# Designing a nanobody against an Enterococcus PRD domain-containing protein

The target, a PRD domain-containing protein from Enterococcus: MHLTLMMTKIIQDVIGIIESELAITFKKDSFNYSRFITHLRHLIQRQVRDQQIFSDNSELYSTVRLQYPKVAACVDKIDAYFEKEYHWKYSDEEKLYLIMHINRVCAEN

The starting nanobody, numbered sequentially like the target: QVQLQESGGGLVQAGGSLRLSCAASGSISDADSITWYRQAPGKQREWVATMFSNGLIYYASSVEGRFTLSRDNAKNTVYLQMNSLKPEDTAVYYCNLVLLGGSYWGQGTQVTVSS

Predicted starting complex, target first:
């Protein structure tokens, strides 16, 4: 019960950050939005369960951040939100997946 | 649970080619990422190549131009074509698949490149 309410609040806050930082409005009835929300829920659940994905992907992460600097900055703000509100620290691997998920949902709007 | 089985490793002369396969026990069509890693004895595991769900493929600088990552969704199989092999490519190669349900790893396949 508490996790369900917390999840709803986190998703709303993260969506707000993305819409503000990237100057977009999600089409919340679209398949791509629904898929993005599912990925976001799994990212949050992995943190709650202390099951974050780790890999030595530093070269890949650096390349992707340079290729998508606006999305990377947005993800940095989302990471700061998680740290401030929940004391969660996300790995570079998890942030990489979040960059790629945001790119996918934005490109298909 | 998805199980991954790598195959296609072996012994090859420098300059030669090998094609690695990674067969999944379930669908790979919704994978967030498909990645190959490698690990030589006494060294840290090294990233080789990743394909993301949006179709973009990235290669480590050490293999770019020589290796090609591909997949066949109908066969639930991922491929790594390795050309112009060098002795420094000698390692155990691991397939990694990230789905909504988690991260899955194969057992690895040995590639040995003799000079």
């Amino acid at each position: 019960m508490h996790l369900t309410l917390m999840m709803t609040k986190i998703i709303q806050d993260v969506i707000g950050i993305i819409e503000s930082e990237l100057a977009i409005t999600f089409k919340k009835d679209s398949f791509n939005y629904s898929r993005f929300i599912t990925h976001l829920r799994h990212l949050i659940q992995r943190q709650v369960r202390d099951q974050q994905i780790f890999s030595d992907n530093s070269e890949l992460y650096s390349t992707v951040r340079l290729q998508y600097p606006k999305v990377a900055a947005c993800v940095d703000k989302i990471d700061a939100y998680f740290e401030k509100e929940y004391h969660w620290k996300y790995s570079d691997e998890e942030k990489l997946y979040l960059i790629m998920h945001i790119n996918r949902v934005c490109a298909e709007n | 649970q998805v199980q991954l089985q790598e195959s296609g490793g072996g012994l090859v002369q420098a300059g030669g080619s090998l094609r690695l396969s990674c067969a999944a026990s379930g669908s790979i069509s919704d994978a967030d990422s498909i990645t190959w890693y490698r690990q030589a004895p006494g060294k840290q595991r090294e990233w080789v190549a990743t394909m993301f769900s949006n179709g973009l493929i990235y290669y480590a600088s050490s293999v770019e131009g020589r290796f090609t990552l591909s997949r066949d969704n109908a066969k639930n199989t991922v491929y790594l074509q390795m050309n112009s092999l060098k002795p420094e490519d000698t390692a155990v190669y691991y397939c990694n698949l990230v789905l909504l349900g988690g991260s899955y790893w194969g057992q690895g396949t040995q590639v040995t490149v003799s000079s």

All structures and binding effects here are predictions, not measurements, and may be mistaken.

## The CDR loops and the target's charged helices

The first step combines D32E in CDR1 with S53R in CDR2. D32 forms a salt bridge with target R35 and touches H39 and H101, while S53 hydrogen-bonds to target R104. Predicted affinity increases, and this becomes the parent sequence, the base for further mutations. E32 reaches both target arginines and hydrogen-bonds to H101. R53 hydrogen-bonds to target N32 and lies against the same arginines despite their like charge. Neither mutation can be credited alone.

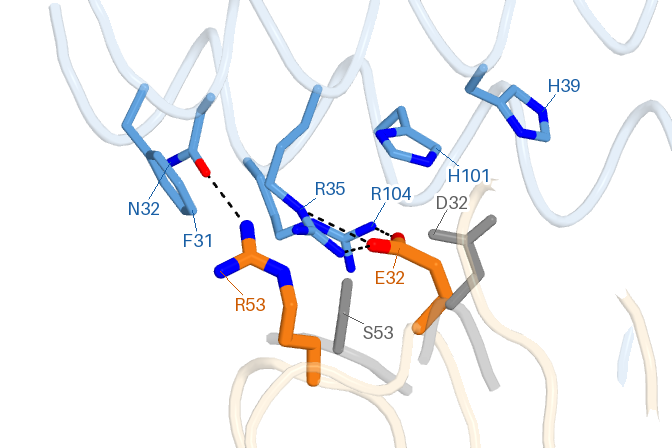
D32E and S53R near target N32, R35, H101 and R104, with old side chains gray, new ones orange and target residues blue. Here and below, any dashes link polar atoms that lie close in one sampled model; the text goes by what most predictions agree on, which may be fewer bonds.

Next, V98R replaces a CDR3 valine that rests on target Y97. Computed binding goes up, and the parent sequence gains R98. The arginine keeps the Y97 contact and adds salt bridges to target E93 and E94, which probably outweigh repulsion from nearby R46.

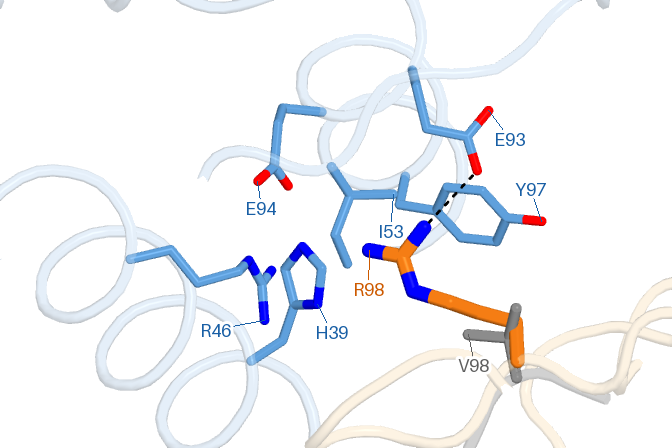
V98R with target R46, E93, E94 and Y97.

L100I changes a CDR3 leucine lying against target R35, T38 and H39. The variant scores far below the parent sequence and is dropped. I100 finds no stable contact, perhaps because its branch near the backbone fits poorly in this setting.

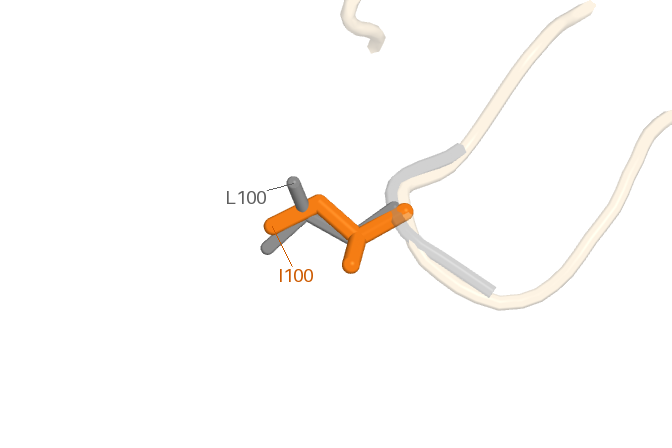
L100I, with the old binder superimposed on the new pose.

L100I now returns alongside E32D and S33G. E32 bridges target R35 and R104, and S33 hydrogen-bonds to and rests on target Y97. Together they are predicted to strengthen binding, and all three are kept. D32 holds target R35, Y97 and H101, G33 only grazes Y97, and I100 takes over the leucine's contacts. The isoleucine's fit seems to depend on CDR1.

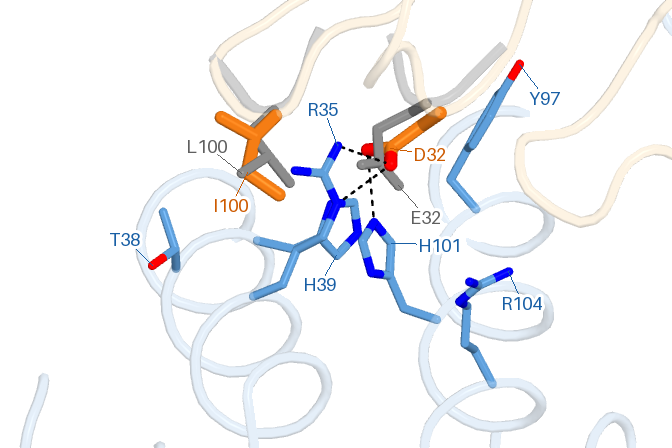
E32D and L100I with target R35, T38, H39, Y97 and H101.

## The CDR2 face and neighboring loops

Y58D alters a CDR2 tyrosine that touches target L60 and T63 and hydrogen-bonds to Q67. Predicted affinity is essentially unchanged, so the parent sequence stays. Aspartate keeps these partners, suggesting that the ring is dispensable.

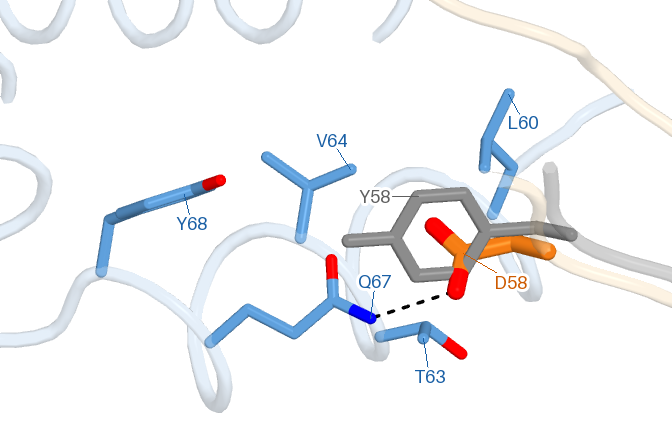
Y58D with target L60, T63 and Q67.

D32E is then tried alone, at the aspartate contacting target R35, Y97 and H101. Computed binding holds level, and D32 remains. Glutamate adds a bridge to target R104 without evident benefit, so either acid seems to serve. This variant differs from the earlier lone L100I variant only by S33G, which points to glycine as what accommodates I100.

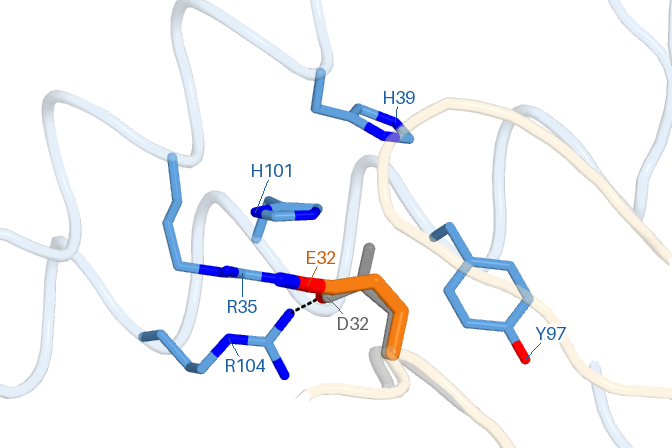
D32E with target R35, Y97, H101 and R104.

The next step makes G33V, T50V and S103G. G33 skims target Y97, T50 in CDR2 touches target L60, and S103 in CDR3 touches target I53. Predicted affinity decreases sharply, and the set is discarded. The binder cannot be placed reliably, so contacts offer no explanation.

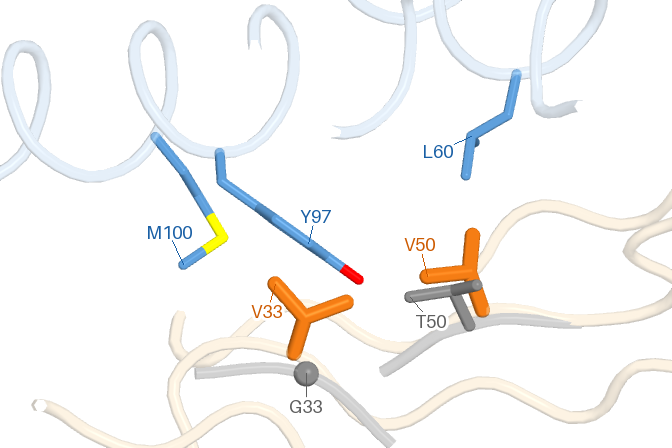
T50V and G33V with target L60, Y97 and M100.

S29A, R53S and G101S follow. S29 has no lasting target contact, R53 lies against target R35 and R104, and G101 brushes target H42 and R46. The variant scores about level with the parent sequence, which is retained. S53 regains its hydrogen bond to target R104, and the other two positions remain peripheral. R53 appears replaceable.

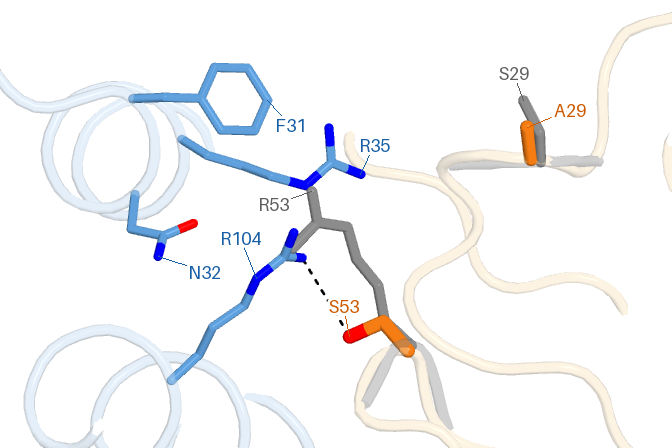
R53S and S29A with target F31, N32, R35 and R104.

## CDR1 and the rim of the interface

D30N and D32L remove neighboring acids. D30 hydrogen-bonds through its backbone to target R35, and D32 forms a salt bridge with it. Computed binding goes down steeply, and neither is kept. The binder adopts another pose in which both positions lose their contacts. Negative charge beside target R35 plausibly helps anchor CDR1.

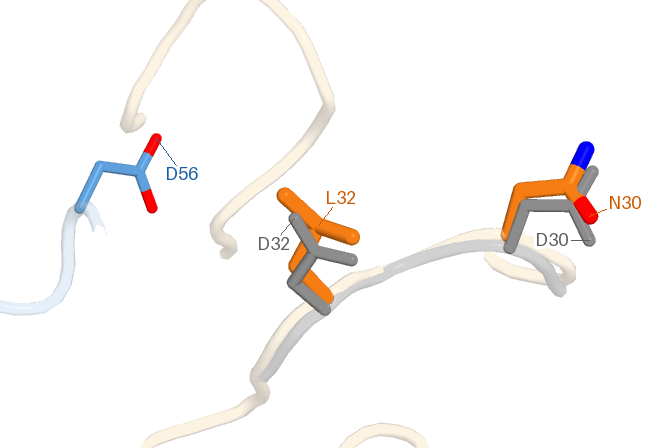
D32L and D30N near target D56, with the old binder superimposed on the new pose.

D30S comes with Y58F, changing the residue bonded to target R35 and the tyrosine bonded to target Q67. The pair is predicted to weaken binding greatly and is set aside. In a different pose, S30 is disengaged and F58 meets target Y97, M100, H101 and R104. Losing the acid or the hydroxyl could be responsible. The tolerated D58 also had a polar group for target Q67.

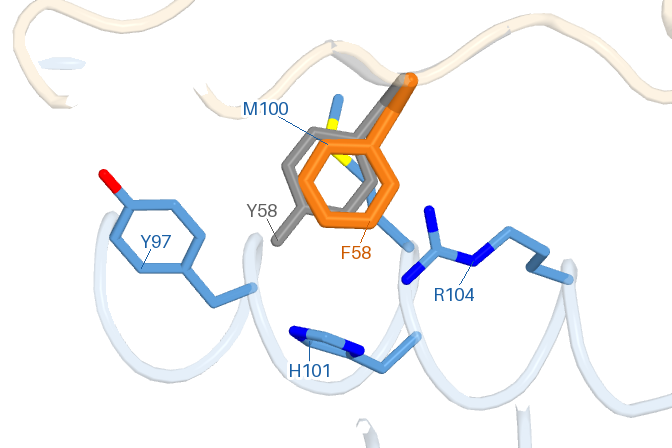
Y58F with target Y97, M100, H101 and R104, the old binder superimposed on the new pose.

G33F and T50F put rings where small residues border target Y97 and L60. This variant scores below the parent sequence and goes no further. F33 contacts target E93, L96, Y97 and M100, and F50 contacts L60 and L96. However, binder D30 and D32 lose their bonds to target R35, and binder F52 leaves L60. The added bulk probably displaces more useful contacts.

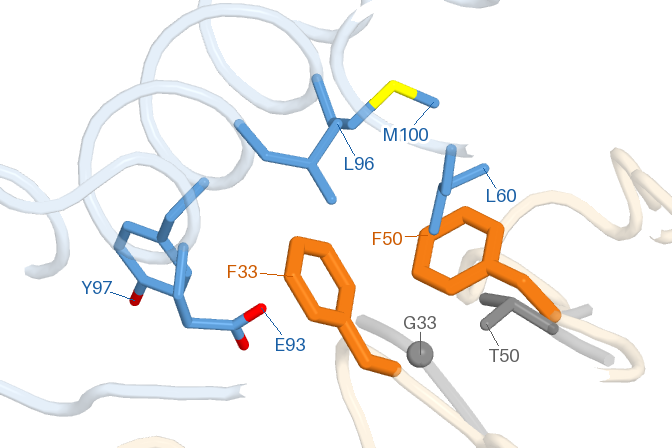
G33F and T50F with target L60, E93, L96, Y97 and M100.

G102Q gives a side chain to a CDR3 glycine that lightly touches target R46 and I53. Predicted affinity decreases markedly, so glycine stays. The pose changes, and Q102 has no consistent partner. The loop may need glycine's small size or backbone freedom.

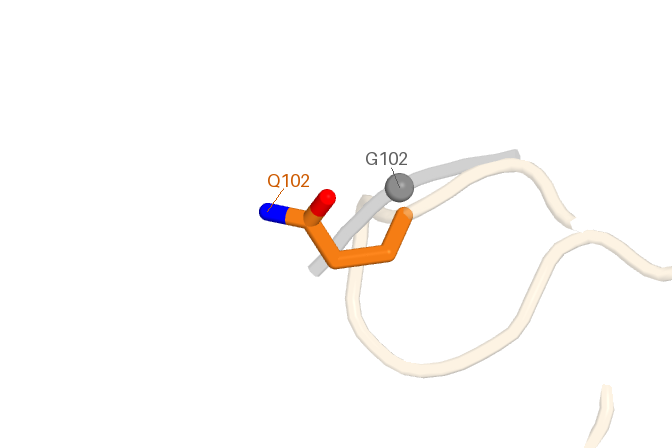
G102Q, with the old binder superimposed on the new pose.

## The hydrophobic center

F52I is paired with S103L. F52 in CDR2 nestles among target L60, V64, L96, Y97 and M100, while S103 touches target I53. Computed binding goes down, and both are dropped. L103 still meets target I53, but I52 retains only M100, making the loss of the broad ring the likelier cause.

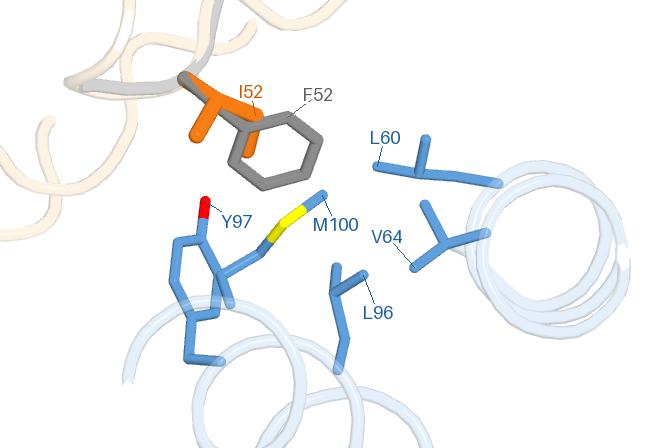
F52I with target L60, V64, L96, Y97 and M100.

F52Y adds a hydroxyl to that same ring, and L56P replaces a CDR2 leucine just within reach of target Q67 and Y68. The combination is predicted to weaken binding and is not adopted. Y52 loses target V64 and L96, while P56 stays marginal. The hydroxyl may suit this nonpolar patch poorly, though proline could also distort the loop.

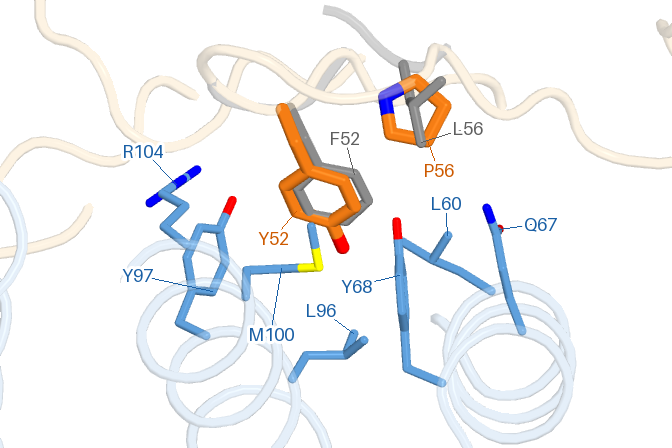
F52Y and L56P with target L60, Q67, Y68, L96, Y97 and M100.

## CDR3 and the acidic patch

R98V and I100P both alter CDR3. R98 bridges target E93 and E94 and touches I53 and Y97, while I100 rests on target R35, T38 and H39. The variant scores far below the parent sequence and is discarded. The binder docks differently, with V98 on target D56 and P100 out of contact. Lost salt bridges and a constrained backbone may both contribute.

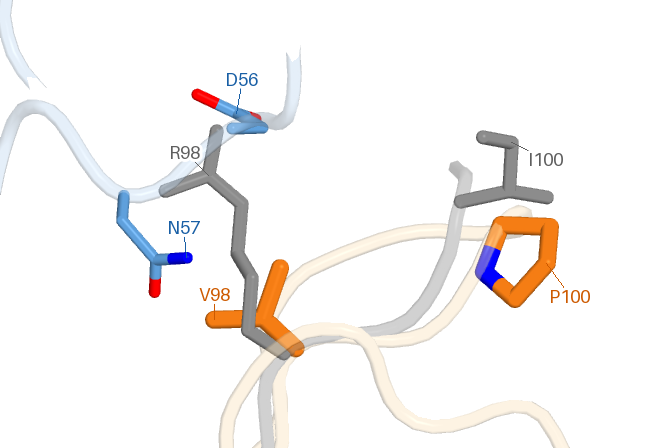
R98V and I100P with target D56 and N57, the old binder superimposed on the new pose.

R98V is next combined with G101S, at the glycine skirting target H42 and R46. Predicted affinity decreases, leaving the parent sequence in place. V98 keeps only target Y97, and S101 makes no stable contact. Since G101S appeared in a neutral step and V98R helped alone, the missing salt bridges are the probable cause.

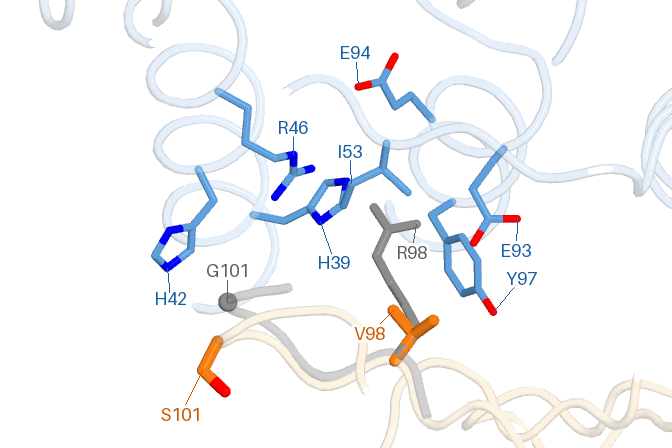
R98V and G101S with target H42, R46, E93, E94 and Y97.

D30E lengthens the acid whose backbone binds target R35, and R98E reverses the charge facing target E93 and E94. Computed binding goes down heavily, and neither is kept. E30 preserves the backbone bond, whereas E98 loses the salt bridges and sits near target E93. Charge repulsion is the likely explanation.

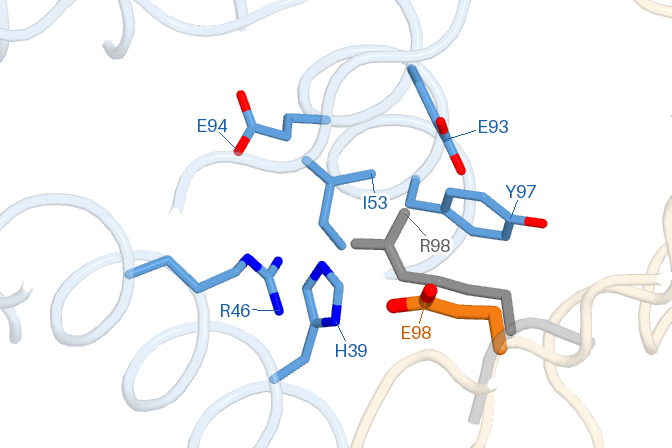
R98E with target R46, E93, E94 and Y97.

## What the target wants from a binder

The best design carries S33G, S53R, V98R and L100I. It scores far above the start, with a confidently predicted interface.

Its sequence: QVQLQESGGGLVQAGGSLRLSCAASGSISDADGITWYRQAPGKQREWVATMFRNGLIYYASSVEGRFTLSRDNAKNTVYLQMNSLKPEDTAVYYCNLRLIGGSYWGQGTQVTVSS

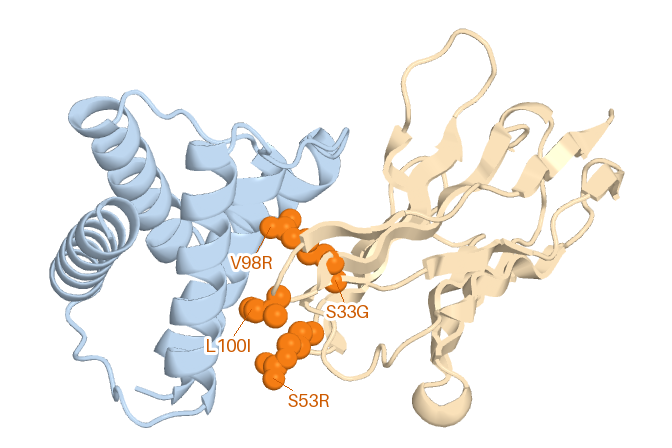
The final complex, with the target pale blue, the binder pale orange and side chains that differ from the start as orange spheres.

The predictions favor a hydrophobic center flanked by complementary charges. Binder position 52 does best with phenylalanine against target L60, V64, L96, Y97 and M100. Position 98 favors arginine facing target E93 and E94, and position 32 favors either acid facing target R35, with D30 beside it. I100 fits against target R35, T38 and H39 when position 33 is glycine.

Binder position 53 accepts serine or arginine, and position 58 accepts tyrosine or aspartate, each able to hydrogen-bond to target Q67. Framework residues Y37, R45, W47 and S61 contact the target stretch from S55 to L60, although none is varied here.

The predictions argue against enlarging binder G102 and against valine or an acid at 98. On the less direct evidence of combined mutations, they also disfavor stripping the CDR1 acids, replacing F52, bulk at 33 and 50, and proline at 100.